# Editing a nanobody against a DUF952 protein

Burying a protein surface means displacing its water, so charged and polar groups need new partners while nonpolar ones need a close fit. This site, on a DUF952 domain-containing protein from Oscillatoriales, poses both problems to a nanobody. All structures and binding effects here are computed, and none has been tested experimentally.

Target sequence: MKAIPDIAFRLLQQALIKNFPKPSMEYIYHLASPAWFQAQKINSEYLPEQFSEDGFIHCCYPNQLLGVLSRYFQNTEHLMLLVIDRDKVSCDVVDENTHGGTELFPHIYGALPLAAVLRTYPLTRNEKGIFDLPE

Starting nanobody: QVQLVETGGGLVQAGGSLRLSCATSGFDFSGYRMGWYRQAPGKERELVASIASTGYTYYADSVKGRFTISRDNAKNTISLEMNSLKPDDTAVYYCNIIRPWGSTDRNWGQGTQVTVSS

Predicted structure:
């Protein structure tokens, strides 16, 4: 029994992925200066440069990312996207709005343990000037 | 349109107390996180404390346990109760809105001078 044909195997794998629920995973995103984040990696914890002015770490949910990029990072060429496991953050994470609207964003009220950072993605703009986002 | 007026500063001996007040107008105060900042001569302005619309508070390590921030949404004010003051607390104190993702309202009030003598 050598193999299911390659195309049938790929179609079966796609059907299984489509029909299986994705694992439930609660993550939140933070947009960091790449140089600043790199400088902090030896300390086991991360605080963004703006923490001394803001008092918390600005985060968003995945479905908020495009809006945050277009609204607040129009003049930024390089960012590092941090994918954070909310369950591994040791300090309070509070969903709130700080701009007088109704959309809530997760805010981390303290240092971010690097162990809570699941992945990092360098974000660069494509030829249209739009950040290429991870899948 | 946003107006921020700080009061309550003064000269006080080390170990003393002061209460600062910030009167605000020109925005929907109850929807915003508010902060107290300070700037000592030759230093950058730093966040001292902040308070969310829900009442959740943050304090810089240098003031934790000595300072208490509060808000009164009916009066559109925030306050900073400062106890056990040290000479290192000497600064001009300012209030302001905390903006999302570091976007800033660049309009600062006059501030209120706090001077702590030993």
């Amino acid at each position: 029994m050598k193999a299911i044909p390659d195309i049938a195997f790929r179609l079966l794998q796609q059907a299984l992925i489509k029909n299986f629920p994705k694992p439930s995973m609660e993550y939140i995103y933070h947009l960091a200066s790449p140089a600043w984040f790199q400088a902090q990696k030896i300390n086991s914890e991360y605080l963004p440069e703006q923490f001394s002015e803001d008092g918390f770490i600005h985060c968003c949910y995945p479905n908020q990312l495009l809006g945050v990029l277009s609204r607040y990072f129009q003049n930024t060429e390089h960012l590092m996207l941090l994918v954070i496991d909310r369950d591994k953050v040791s300090c309070d994470v509070v969903d709130e709005n700080t701009h007088g609207g109704t959309e809530l964003f997760p805010h981390i009220y303290g240092a971010l343990p690097l162990a809570a950072v699941l992945r990092t993605y360098p974000l660069t703009r494509n030829e249209k000037g739009i950040f290429d986002l991870p899948e | 349109q946003v107006q921020l007026v700080e009061t309550g500063g003064g000269l006080v001996q080390a170990g003393g107390s002061l209460r600062l007040s910030c009167a605000t107008s020109g925005f929907d105060f109850s929807g915003y996180r508010m902060g107290w900042y300070r700037q000592a001569p030759g230093k950058e302005r730093e966040l001292v404390a902040s308070i969310a619309s829900t009442g959740y508070t943050y304090y810089a390590d240098s003031v934790k346990g000595r300072f208490t921030i509060s808000r009164d949404n009916a009066k559109n004010t925030i306050s900073l109760e400062m106890n056990s003051l040290k000479p290192d607390d000497t600064a001009v104190y300012y209030c302001n809105i905390i903006r999302p993702w570091g976007s800033t309202d660049r309009n600062w009030g006059q501030g209120t001078q706090v001077t702590v003598s030993s």

Numbering is sequential along each chain, with no antibody scheme. Every edit is on the binder and is compared with the working design, the best so far. Initially that is the starting nanobody, which has no reliable placement on the target.

## Y58N/I98L

Q: Does Y58N/I98L improve complementarity with the target?

A: No, predicted binding worsens. A CDR2 ring becomes a small amide, and a CDR3 side chain moves its branch point. Neither design docks convincingly, so contacts cannot explain the loss.

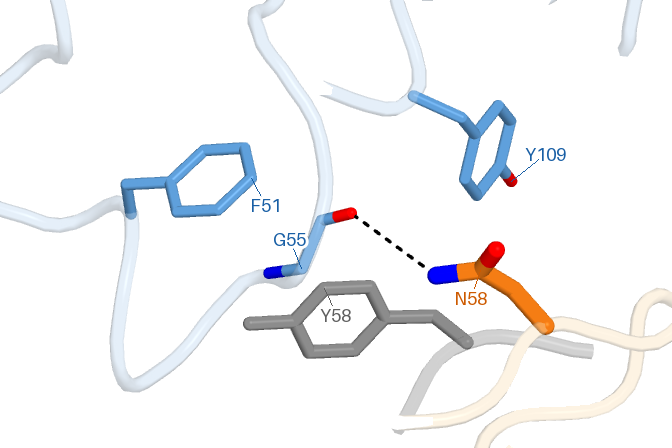
Y58N, with the old side chain gray, the new one orange, and target F51, G55 and Y109 blue. Only one of the repeated predictions is pictured each time, with dashes for its possible hydrogen bonds; only those that persist from model to model count as bonds in the text.

## Y56W/R99H

Q: Briefly: Y56W/R99H and binding?

A: The pair is predicted to impair it. CDR2 gains a larger ring and CDR3 gives up a dependable positive charge, while the placement stays uncertain.

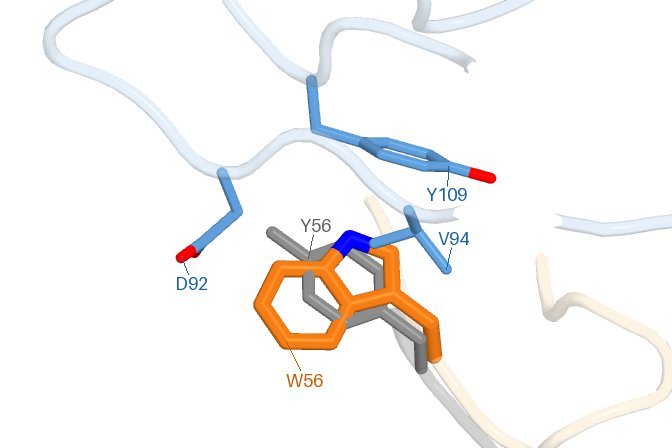
Y56W with target D92, V94 and Y109.

## A52H/Y58L

Q: Before I order A52H/Y58L, does it hurt binding?

A: Yes, modelled binding suffers. CDR2 gains bulk at 52 and loses a ring at 58, with no trustworthy interface to show which matters.

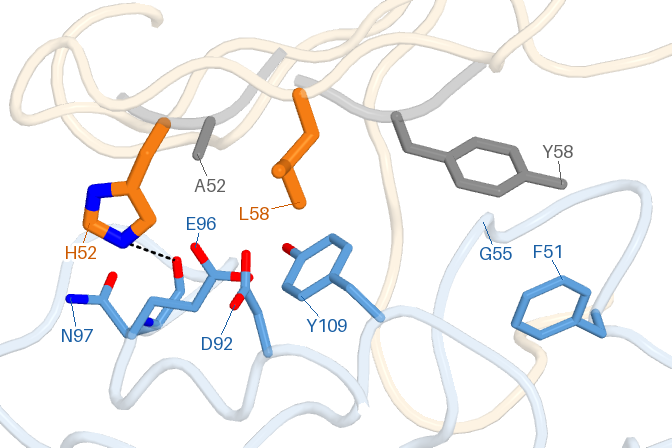
A52H/Y58L with target residues including G55, E96 and Y109.

## Y58M/W101V

Q: Does Y58M/W101V make a better match for the target?

A: No, computed binding weakens. Aromatics in CDR2 and CDR3 become smaller nonpolar side chains, and the binding mode remains unresolved.

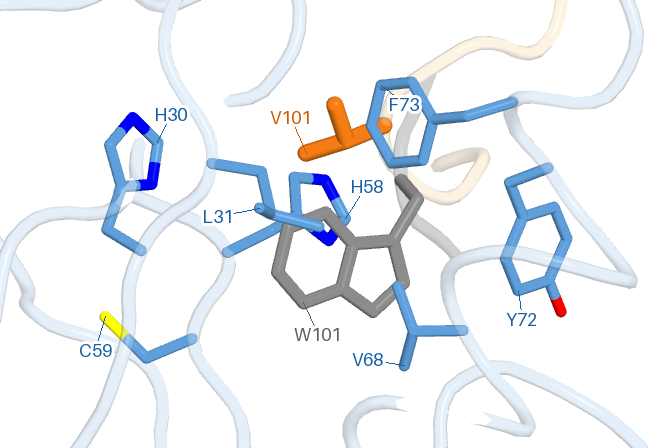
W101V with target residues including H58, Y72 and F73.

## W101G/G102A

Q: In short, what does W101G/G102A do?

A: It lowers predicted binding. CDR3 loses its bulkiest side chain and its flexible glycine moves back one position. No dependable contacts emerge.

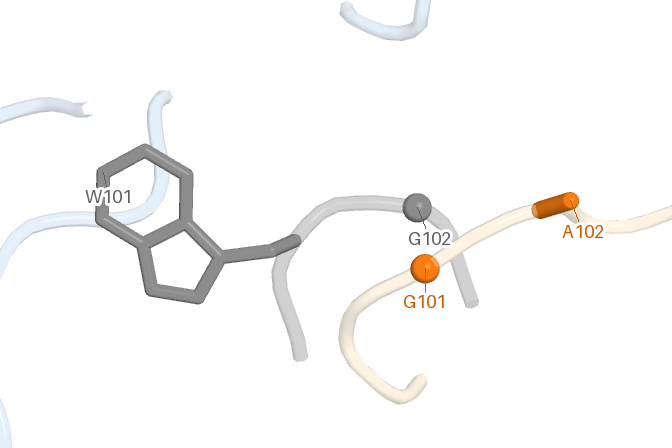
W101G/G102A, with the old binder overlaid on the new pose and no target residue near enough to draw.

## R33Y/Y56M

Q: Would ordering R33Y/Y56M cost me any binding?

A: No, it is essentially neutral in the prediction. CDR1 trades a charge for a ring and CDR2 loses a ring. Docking is still uncertain, and the edits are not kept.

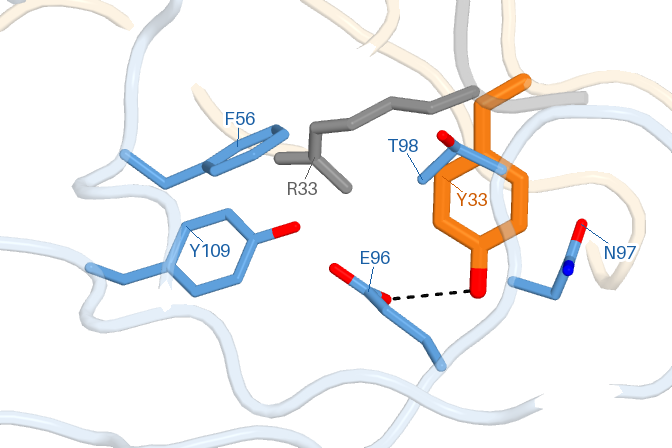
R33Y with target residues including E96, T98 and Y109.

## A52R/T104H

Q: Does A52R/T104H improve the fit?

A: No, binding is expected to worsen. CDR2 gains a long cation and CDR3 an imidazole, but neither has an identifiable partner.

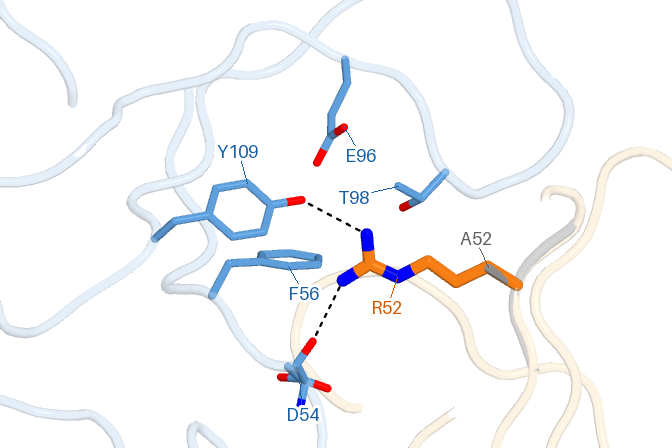
A52R with target residues including D54 and E96, the old binder overlaid on the new pose.

## R33T/Y56E

Q: Briefly: the effect of R33T/Y56E?

A: It impairs modelled binding. Removing a CDR1 cation and adding a CDR2 acid makes the binder more negative, though without a credible pose the cause is unclear. The starting nanobody remains the working design.

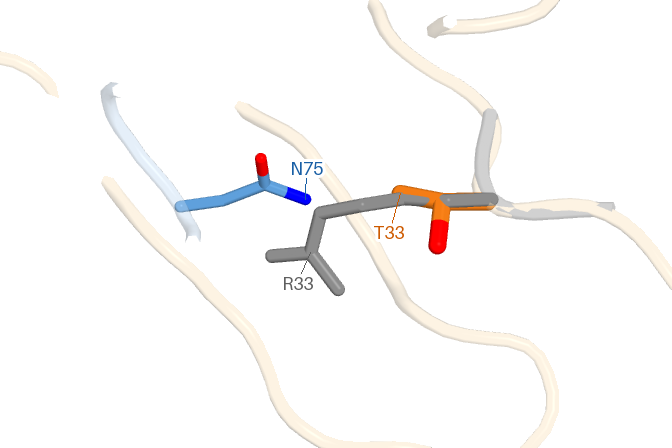
R33T with target N75, the old binder overlaid on the new pose.

## I98L/W101L

Q: Before I98L/W101L goes on the order sheet, does it hurt?

A: No, it greatly helps predicted binding, and a well-defined complex appears. In CDR3, L98 rests against target F56 and makes a backbone hydrogen bond to target H99. Binder L101 nestles against target H58, Y72 and F73.

Leucine offers these rings a nonpolar surface and may fit more easily than tryptophan. Neither edit is tested alone, however, and earlier pairs that introduced L98 or shrank position 101 lost ground. This becomes the working design.

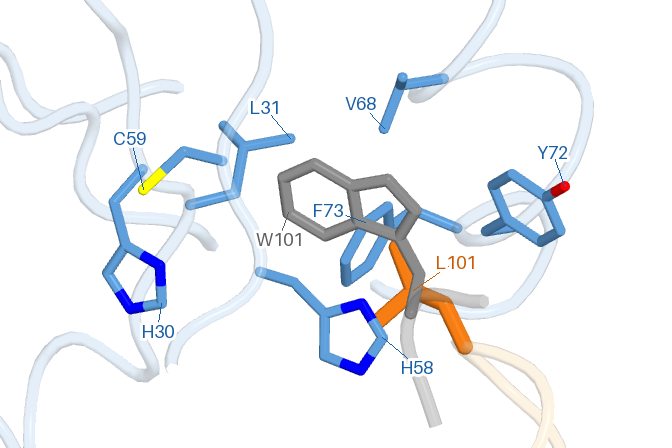
W101L with target residues including H58, Y72 and F73.

## R33S/L101Y

Q: Does R33S/L101Y improve complementarity?

A: Yes, predicted binding improves. Binder Y101 meets the same target H58, Y72 and F73 as leucine did, and its flat ring may suit them better.

In CDR1, serine gives up arginine's salt bridge to target E96 and its hydrogen bond and packing with target Y109. It keeps the packing and backbone pairing with target T98, while binder Y56 gains contact with target D92. The salt bridge thus appears dispensable, at least alongside Y101. Both edits carry forward.

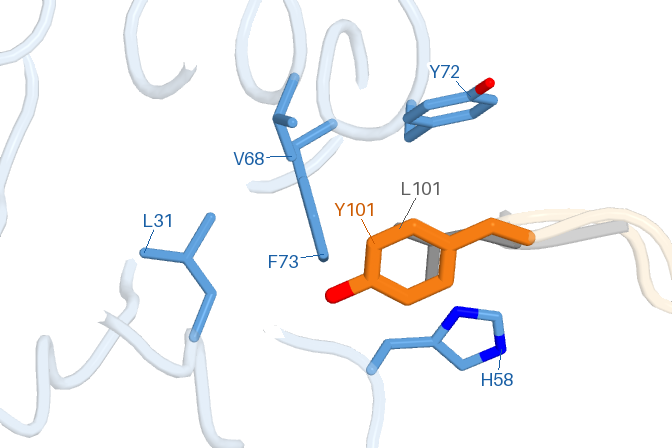
L101Y with target L31, H58, V68, Y72 and F73.

## Y32T/L98N

Q: Y32T/L98N and binding?

A: It severely impairs computed binding, and the nanobody shifts. In CDR1, Y32 lay against target H99 and G100, whereas threonine touches target N97. Binder N98 loses the backbone bond to target H99, instead bonding to the backbone of target D54 and touching target F56.

Binder G31 and S33 lose their backbone pairing with target G100 and T98. New contacts with target E96, N97 and Y109 do not compensate, suggesting that the original alignment along this target loop matters.

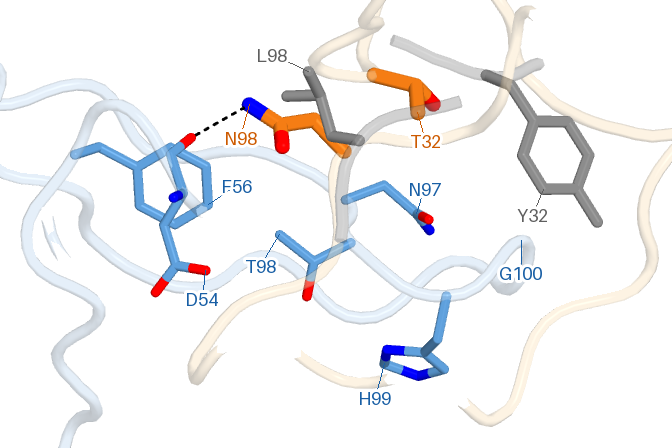
Y32T/L98N with target residues including D54, F56, N97 and H99.

## Y58Q/R106P

Q: If I order Y58Q/R106P, should I expect weaker binding?

A: Yes, modelled binding suffers badly, and the pose becomes unreliable. Binder Y58 had covered target G55 and Y109, and binder R106 in CDR3 had formed a salt bridge with target E53. Glutamine lacks the broad ring, and proline removes the charge while constraining the backbone. Either could be responsible.

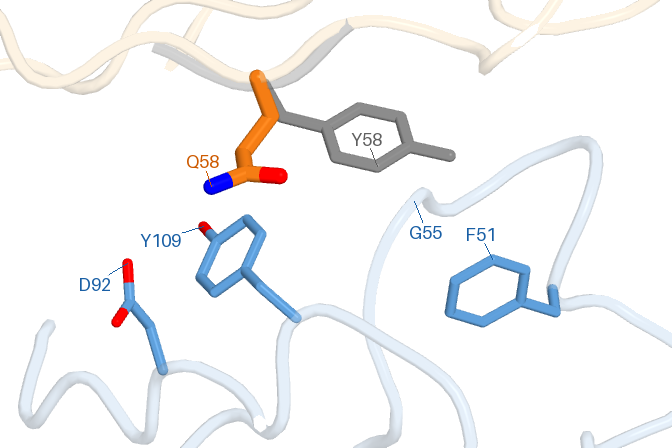
Y58Q overlaid on the earlier pose, with target F51, G55, D92 and Y109.

## Y56N/L98F

Q: Does Y56N/L98F suit the target better?

A: No, predicted binding falls sharply, leaving no clear docking. Binder Y56 had hydrogen-bonded to target D92 and packed against target D92, V94 and Y109, probably too wide a span for asparagine. Phenylalanine at binder 98 may also crowd the spot where leucine's backbone bonded to target H99.

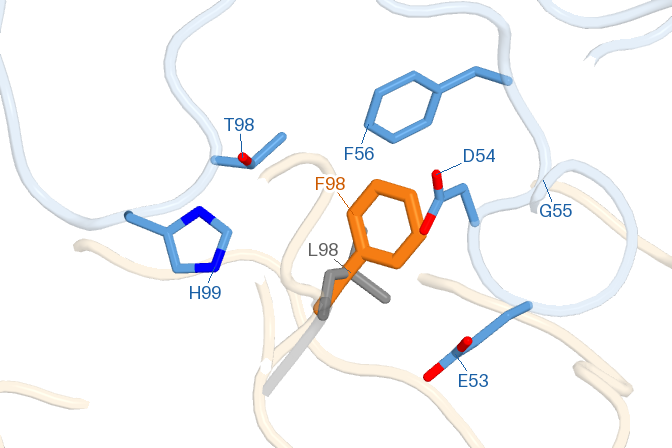
L98F overlaid on the earlier pose, with target residues including F56 and H99.

## L98D/P100F

Q: Briefly: what comes of L98D/P100F?

A: A large loss of expected binding, with no settled pose. Binder L98 and P100 had both engaged target H99, through a backbone bond and packing respectively. Aspartate may be unwelcome near target D54, and replacing proline may loosen CDR3. The working design stays unchanged.

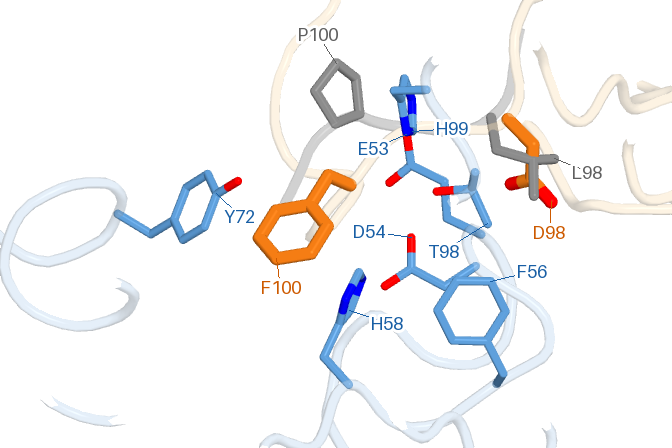
L98D/P100F overlaid on the earlier pose, with target residues including D54, F56 and H99.

## S33T/L98I

Q: Before I order S33T/L98I, does it harm binding?

A: No, it helps in the prediction. Binder T33 keeps serine's packing and backbone pairing with target T98. Binder I98 retains the bond to target H99 and restores contact with target F56, which leucine no longer made in the working design. Framework Y37 gains a hydrogen bond to the backbone of target E53.

Both new side chains branch near the backbone and may steady their loops, though their contributions cannot be separated. Both are kept.

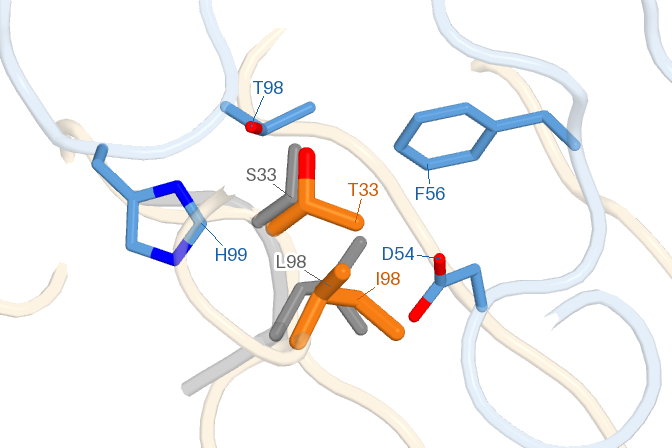
S33T/L98I with target D54, F56, T98 and H99.

## R33T/W101Y

That last variant is the best overall, with a confidently modelled interface and far better predicted binding than the start. Position 98 has returned to isoleucine, so the net change is R33T/W101Y.

Final nanobody: QVQLVETGGGLVQAGGSLRLSCATSGFDFSGYTMGWYRQAPGKERELVASIASTGYTYYADSVKGRFTISRDNAKNTISLEMNSLKPDDTAVYYCNIIRPYGSTDRNWGQGTQVTVSS

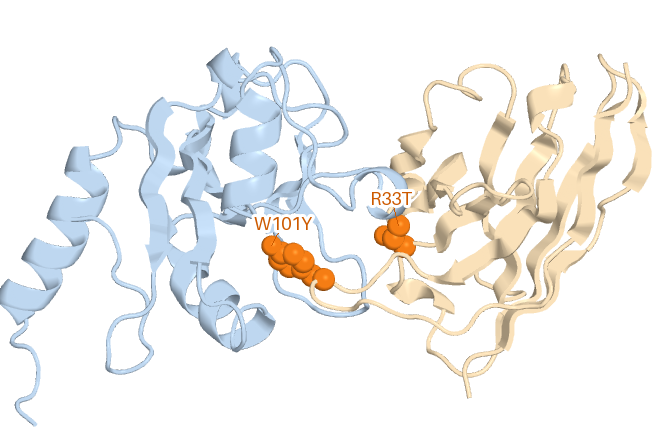
The final complex, with the target pale blue, the binder pale orange, and side chains that differ from the start as orange spheres.

## What the target wants

The predictions favor tyrosine at binder 101 against target H58, Y72 and F73, and a compact nonpolar isoleucine at 98 beside target F56. In CDR1, they favor a small threonine at 33, which joins G31 in backbone pairing with target T98 and G100. Binder Y32 and P100 both lean on target H99.

In CDR2, the favored design keeps Y56 against target D92, V94 and Y109, and Y58 against target G55 and Y109. Binder R99 and R106 supply positive charges for target D54 and E53, while framework Y37 and L47 engage target S52 and E53.

The models disfavor combinations that replace Y58, shrink Y32, put small polar groups at 56, remove R99, P100 or R106, or make 98 polar or aromatic. Because every trial pairs two edits, these preferences are inferences from combinations.